# Side-chain requirements of a minibinder against an H-NS family protein

The target is a bacterial protein of the H-NS histone family, or possibly one domain of it. Its binding site is a largely hydrophobic helical surface near the N-terminus, met by a 70-residue binder of two helices.

Target sequence: MPLDELWKLHGEVITALASSMEAQKLELQKRLDELGVRFGGSPKDVPQPRPYPKVLPKFRNPESSAETWSGRGRQPHWVLLLLARGGSLDDCRIQ

Starting binder sequence: SPPHRLSEAEVSRIFFRLTRDLFRKVADYQDDIDELADNGYLKEALKKLDQRMDALMEYHKEVVELMKRA

The two are predicted to dock like this:
């Protein structure tokens, strides 16, 4: 593909994704603001520690409920064992 | 500096690899954002949105550097 066409396509990708991401951000901010208004709109910024996990788990080991996995990154050992024994991650999905 | 100039075909191949990798990252972020928002973790969902925007900006920078090598 010609370089000028690649550059044009890059601009289209950036514009489409940035617009979609900004729209989604505004929607989530609106939902968060509505929660603040419903609870009296208190300006108390909670200086609290985030509880942690960077992402929510998507899967839980049926043999050990304490073992979970987000579905992203490196597979935990329990996932490898599950798949090696013919199990399915879909059966482990957390609702 | 006049480095290894990439052919048009090489630039195209790398560009589509970068773009494919971006869309895969965006899909993963979208899944996480949807899960967080559905469970009421709105602040965490917003933080994940910011990380997704950072990934888009990294993609832009990578494409800019790629075009300099052409």

The site runs from target M1 and L3, past W7, H10, L17 and M21, to R31 and L32, with Q24 and K25 offering polar groups along the way. Every structure and outcome here is a computed prediction, not a laboratory measurement. All substitutions are in the binder, and each mutant is built on and compared with the template, the best design up to that point.

## 1. E8D+V63I

Binder E8, in helix 1, lies against target M1, P2 and L3, while V63, in helix 2, touches target W7 and H10. The E8D+V63I variant is predicted to bind about as well as the template and is not kept. The shorter D8 only grazes L3, whereas I63 retains both partners. Binder H60 stops packing against target H10, and new contacts reach target R74, Q75 and L80, so losses and gains may offset each other.

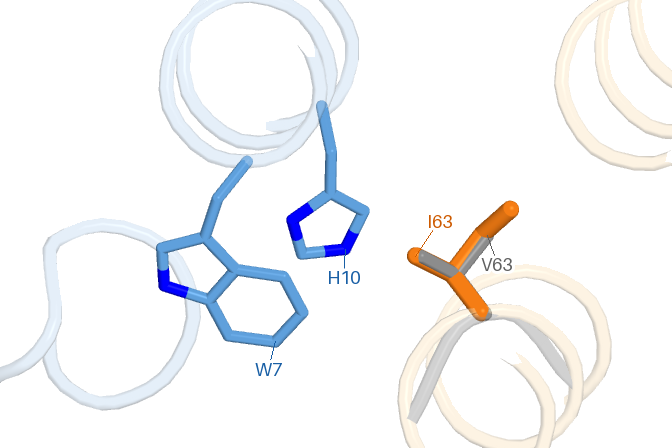
V63I beside target W7 and H10, with the old binder overlaid on the new pose; in close-ups the old side chain is gray, the new one orange and target residues blue. Only one of the repeated predictions is pictured each time, with dashes for its possible hydrogen bonds; some don't hold up in repeat predictions, and the text doesn't count them.

## 2. D50M

Binder D50, in helix 2, forms a salt bridge with target K25. For D50M, the computed verdict is a loss, and the template stands. Methionine finds no stable partner, and binder V26 also leaves target M21. The likely cost is the charge pair, which a neutral side chain cannot supply.

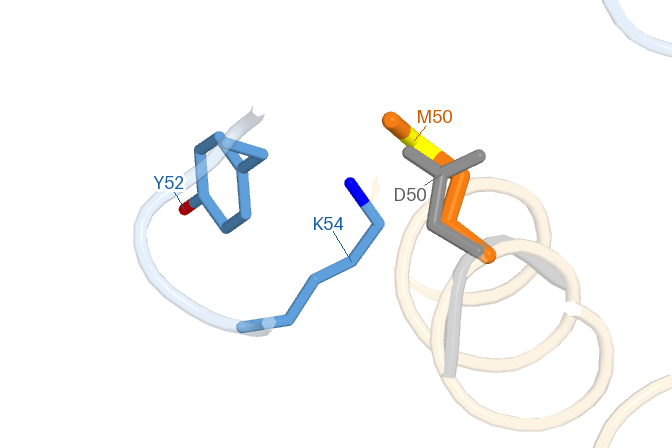
D50M with target Y52 and K54, the old binder overlaid on the new pose.

## 3. L56A

Binder L56, in helix 2, sits among target I14, L17, A18 and M21. The predicted affinity of L56A trails that of the template, so leucine stays. Alanine scarcely reaches I14 and L17, and the bridge between binder D50 and target K25 disappears. A methyl group probably leaves this hydrophobic patch underfilled, a deficit that a new contact between binder Y41 and target Y52 does not make up.

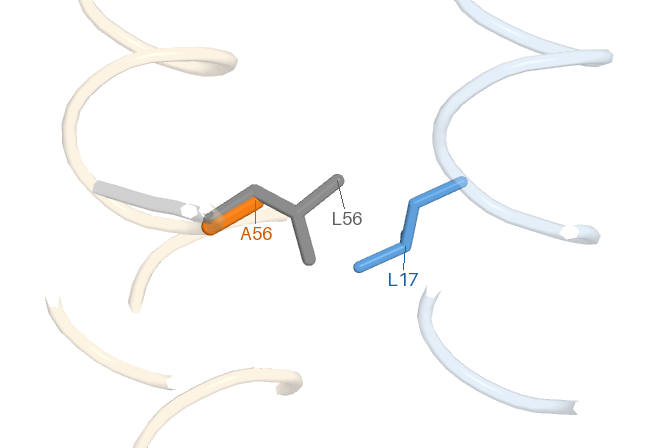
L56A near target L17, the old binder overlaid on the new pose.

## 4. Y59S+M67F

In binder helix 2, Y59 covers target H10, V13 and I14, and M67 touches target L6 and W7. With Y59S+M67F swapped in, the design is predicted to be a stronger binder, and it becomes the template.

S59 makes no lasting contact, but F67 adds target L3 to L6 and W7. Far from both substitutions, binder L36 and Y41 meet target Y52, and Y41 hydrogen-bonds to the backbone of target R50. Binder S12 loses its hydrogen bond to target M1, and binder V63 leaves W7. Broader hydrophobic coverage or a slight reseating could explain the gain, but neither substitution can be credited alone.

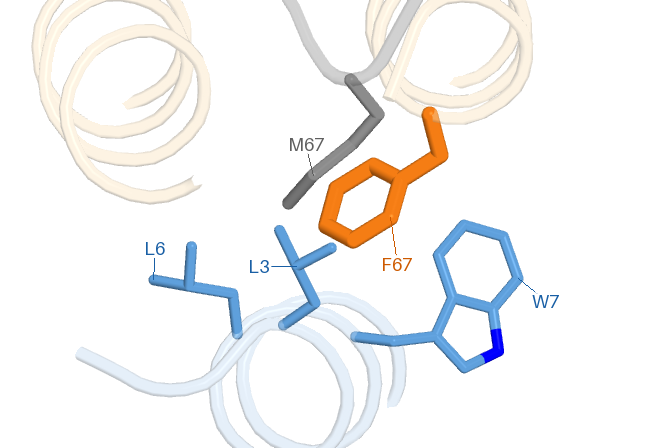
M67F among target L3, L6 and W7.

## 5. V11L

Binder V11, in helix 1, rests on target L3. The V11L variant is predicted to bind far worse and is discarded. The complex cannot be modelled with confidence, so no new contacts can be assigned. One possibility is that the longer leucine does not fit a space that suits the compact valine.

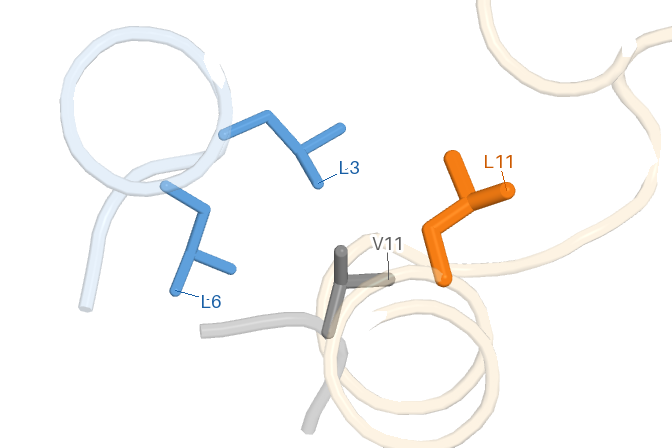
V11L near target L3 and L6.

## 6. R52M

Binder R52, in helix 2, lies along target M21 and hydrogen-bonds to target Q24. The computed verdict on R52M is a gain, and this mutant becomes the template. M52 keeps the contact with M21, which binder L49 now joins, while binder Q30 takes over hydrogen bonding to Q24. Binder M53 loses target A18. Methionine plausibly preserves the useful nonpolar part of arginine without holding a charge beside a hydrophobic surface.

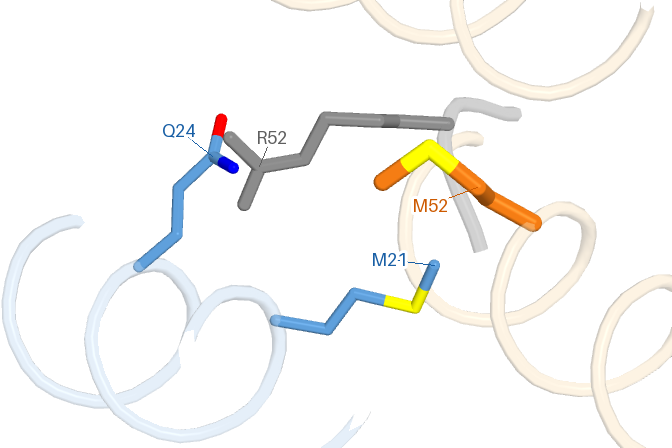
R52M beside target M21 and Q24.

## 7. V63I

In the current template, binder V63 touches only target H10. The predicted affinity of V63I, now tested alone, roughly equals that of the template, and valine is retained. Isoleucine likewise touches only H10, so its extra carbon apparently finds no further surface to cover.

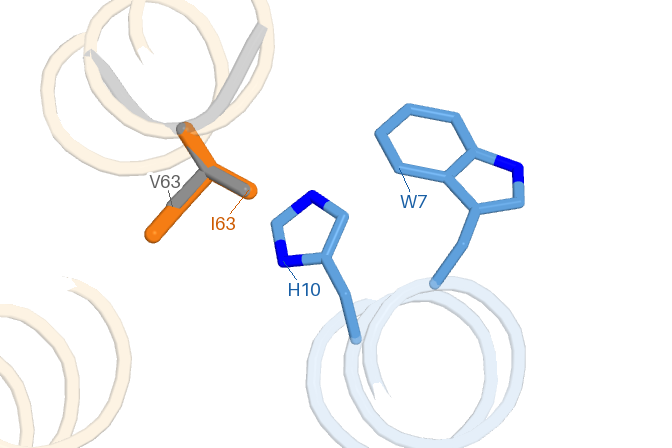
V63I near target W7 and H10, the old binder overlaid on the new pose.

## 8. A45V

Binder A45, in helix 2, just brushes target L28. Introducing A45V yields a weaker predicted binder, which is set aside. Valine does settle against L28, as does binder L42. However, L42 loses target L35, binder K43 loses target L32, and the backbone hydrogen bond from binder A37 to target R31 breaks. The added bulk may wedge this end of the interface apart, costing more than it contributes.

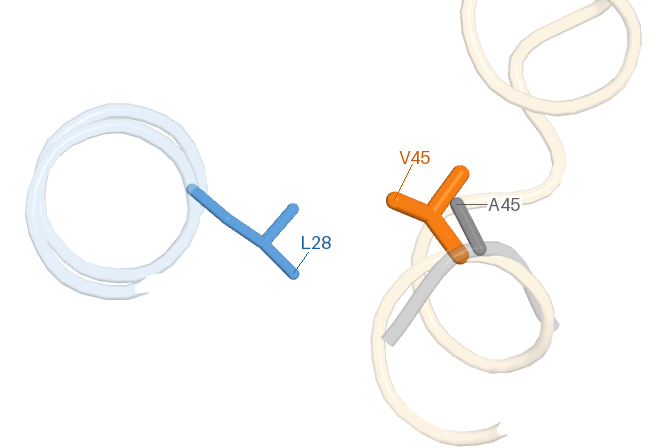
A45V beside target L28.

## 9. L42R+L56F

In binder helix 2, L42 contacts target R31, L32 and L35, and L56 contacts target I14, L17, A18 and M21. The L42R+L56F variant is predicted to bind far worse and is not carried forward.

R42 loses L35 and brings a positive charge close to target R31 and R50, while F56 keeps the partners of leucine. The pose moves, breaking the hydrogen bond from binder A37 to R31 and parting binder V64 from target W7. Charge repulsion is a plausible cause, although the larger ring may contribute and the two effects cannot be separated.

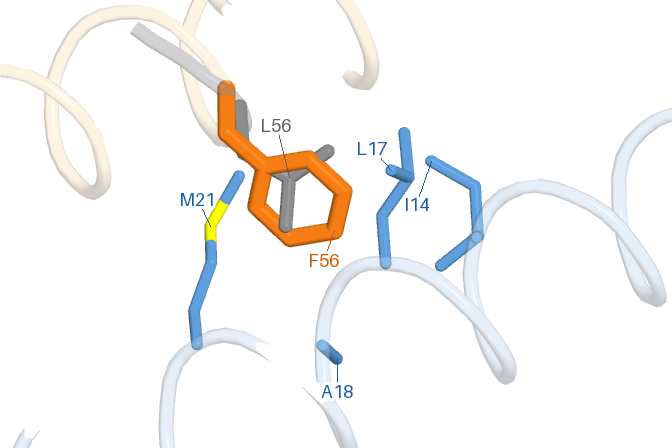
L56F among target I14, L17, A18 and M21, the old binder overlaid on the new pose.

## 10. F67I

Binder F67, near the end of helix 2, spans target L3, L6 and W7. For F67I the computed verdict is neutral, and phenylalanine stays. Isoleucine holds only W7, and binder E8 leaves L3, but binder S12 regains its hydrogen bond to the backbone of target M1. An aromatic ring therefore seems dispensable, which cautions against attributing the gain in mutant 4 to the ring alone.

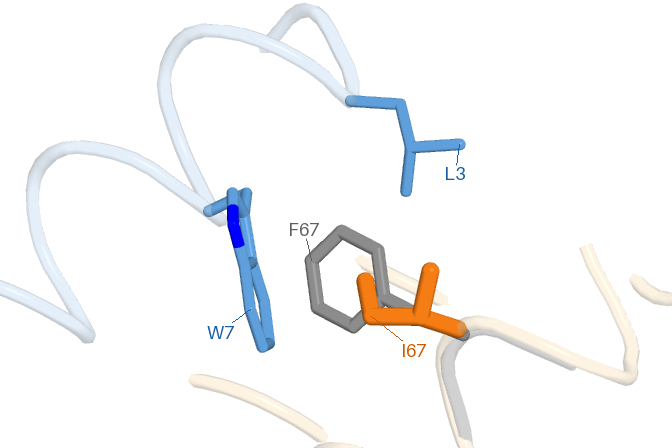
F67I near target L3 and W7, the old binder overlaid on the new pose.

## 11. N39W

Binder N39, at the end of helix 1, has no consistent target partner. The affinity expected of N39W about matches that of the template, which is unchanged. Tryptophan reaches target L56, outside the main site. An isolated peripheral contact of this kind apparently adds little.

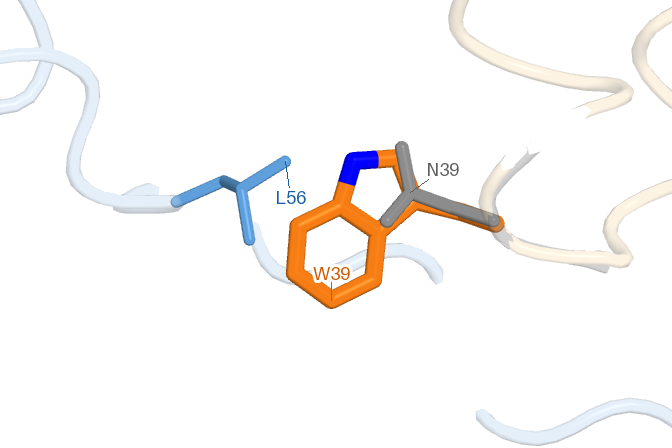
N39W beside target L56, the old binder overlaid on the new pose.

## 12. K25R+E58D

Neither binder K25, in helix 1, nor binder E58, in helix 2, steadily touches the target. With K25R+E58D in place, the design is predicted to bind much like the template and is not adopted. The new residues also stay out of contact. Both substitutions conserve charge, so the target probably meets an almost unchanged surface.

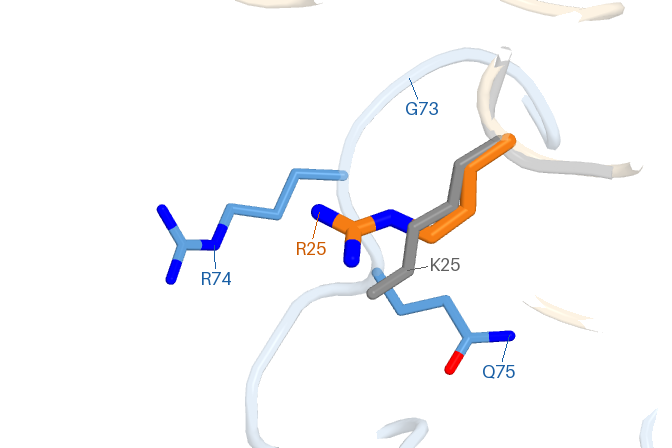
Binder K25R with target G73, R74 and Q75, the old binder overlaid on the new pose.

## 13. N39K

Binder N39, still without a regular partner, is next replaced by lysine. The N39K variant is predicted to bind about as well, and asparagine remains. Lysine makes no persistent contact either. Tolerance of both an aromatic and a charged residue suggests that this position lies outside the working interface.

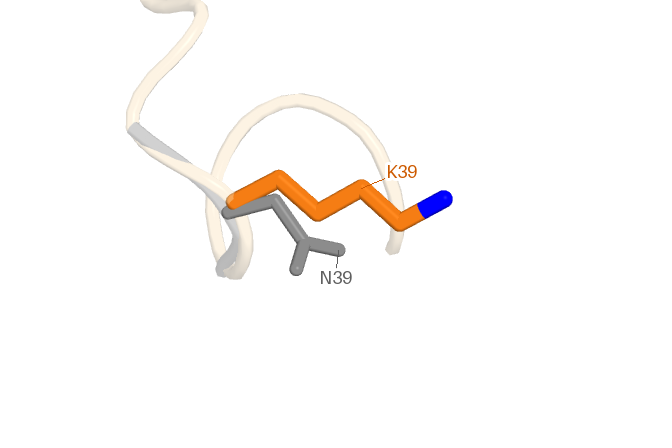
N39K, the old binder overlaid on the new pose, with no target residue near enough to be drawn.

## 14. K43N

Binder K43, early in helix 2, leans on target L32. The computed verdict on K43N is neutral, so the template holds. Asparagine keeps the L32 contact, although binder Y41 loses target P51. The charge and length of lysine thus appear unimportant here.

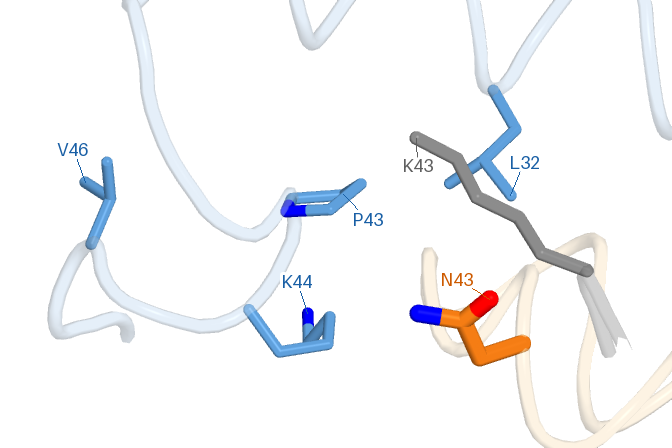
K43N with target L32, P43, K44 and V46.

## 15. E8I

Binder E8 still lies against target M1, P2 and L3. The predicted affinity of E8I is level with that of the template, and glutamate is kept. Isoleucine only skims M1 and L3. Together with the aspartate of mutant 1, this suggests that close packing at position 8 matters little.

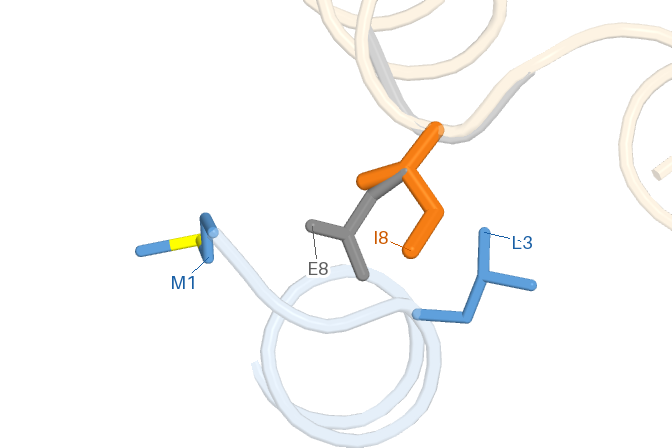
E8I near target M1 and L3, the old binder overlaid on the new pose.

## 16. K43W

Binder K43, which contacts target L32, is now replaced by tryptophan. Swapping in K43W leaves predicted binding much as it was, and the template is retained. The ring lies on L32, the pose adjusts, and binder A45 comes to rest on target L28. As lysine, asparagine and tryptophan all serve, this contact seems to demand no particular side chain.

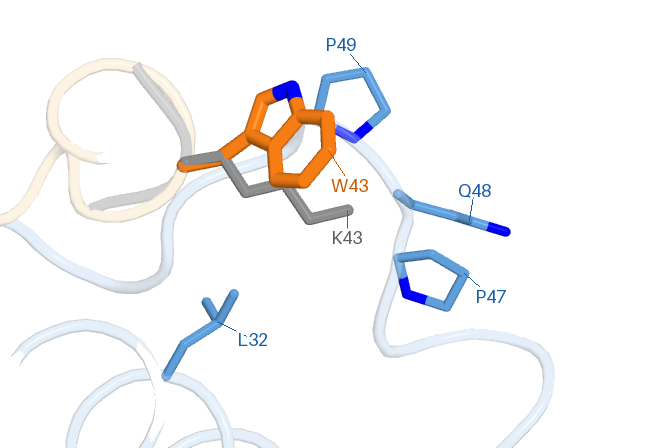
K43W with target L32, P47, Q48 and P49, the old binder overlaid on the new pose.

## 17. G40P+F67I

Binder G40, in the loop between the helices, has no steady target contact, while F67 covers target L3, L6 and W7. The G40P+F67I variant is predicted to bind far worse and is dropped.

P40 grazes target P49, and I67 only brushes L3 and W7. The binder is displaced, its E8 leaves L3, and its A37 loses the hydrogen bond to target R31. Because F67I alone is neutral on this template, suspicion falls on proline, by itself or in combination. Its rigid ring may forbid a turn that glycine allows.

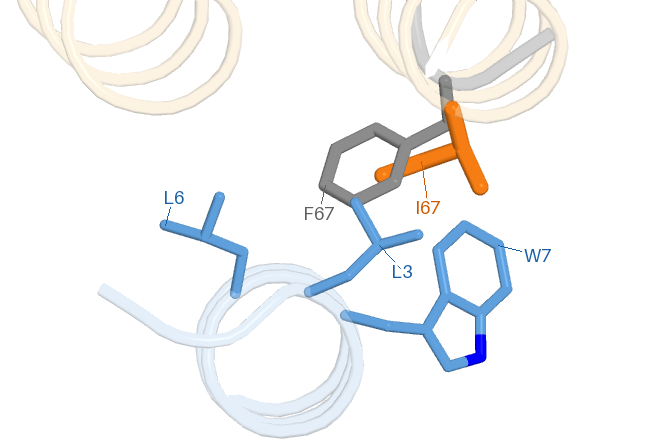
F67I near target L3, L6 and W7.

## What the predictions favor

The best design is mutant 6, which carries R52M+Y59S+M67F. It is predicted to bind far better than the starting design, and its interface is modelled with confidence.

Final binder sequence: SPPHRLSEAEVSRIFFRLTRDLFRKVADYQDDIDELADNGYLKEALKKLDQMMDALMESHKEVVELFKRA

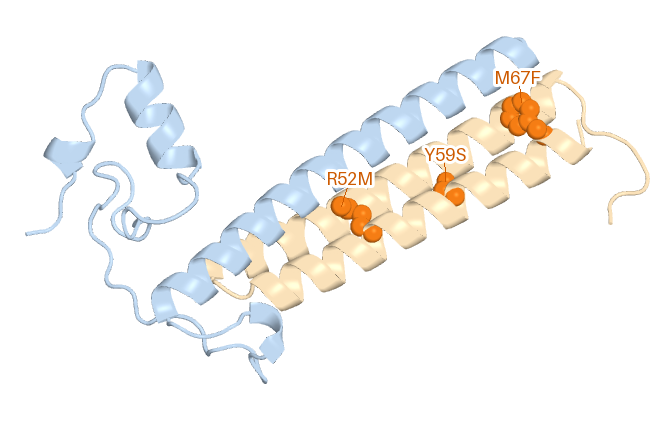
The final complex, with the target pale blue, the binder pale orange and side chains that differ from the start shown as orange spheres.

The predictions favor a long, closely fitted hydrophobic face. At its center, binder position 56 needs more than alanine, with leucine covering target I14 to M21, and position 52 does better with methionine than arginine against target M21. Near the target's N-terminus, valine is preferred to leucine at binder position 11, while phenylalanine or isoleucine serves at 67. Binder F15, F16, L22, F23, L46 and L49 also line the interface but remain untested.

Among polar contacts, the predictions favor an acidic residue at binder position 50, opposite target K25, and an intact backbone hydrogen bond from binder A37 to target R31, which is lost in several weaker mutants. Around that bond they favor retaining binder G40, L42 and the small A45. Binder positions 8, 39, 43 and 63 tolerate the substitutions tried but gain nothing from them.

The changes to avoid are extra bulk at binder positions 11 and 45, removal of the acid at 50 and truncation at 56. On the less certain evidence of double mutants, the same goes for proline at 40 and a positive charge at 42, beside target R31 and R50.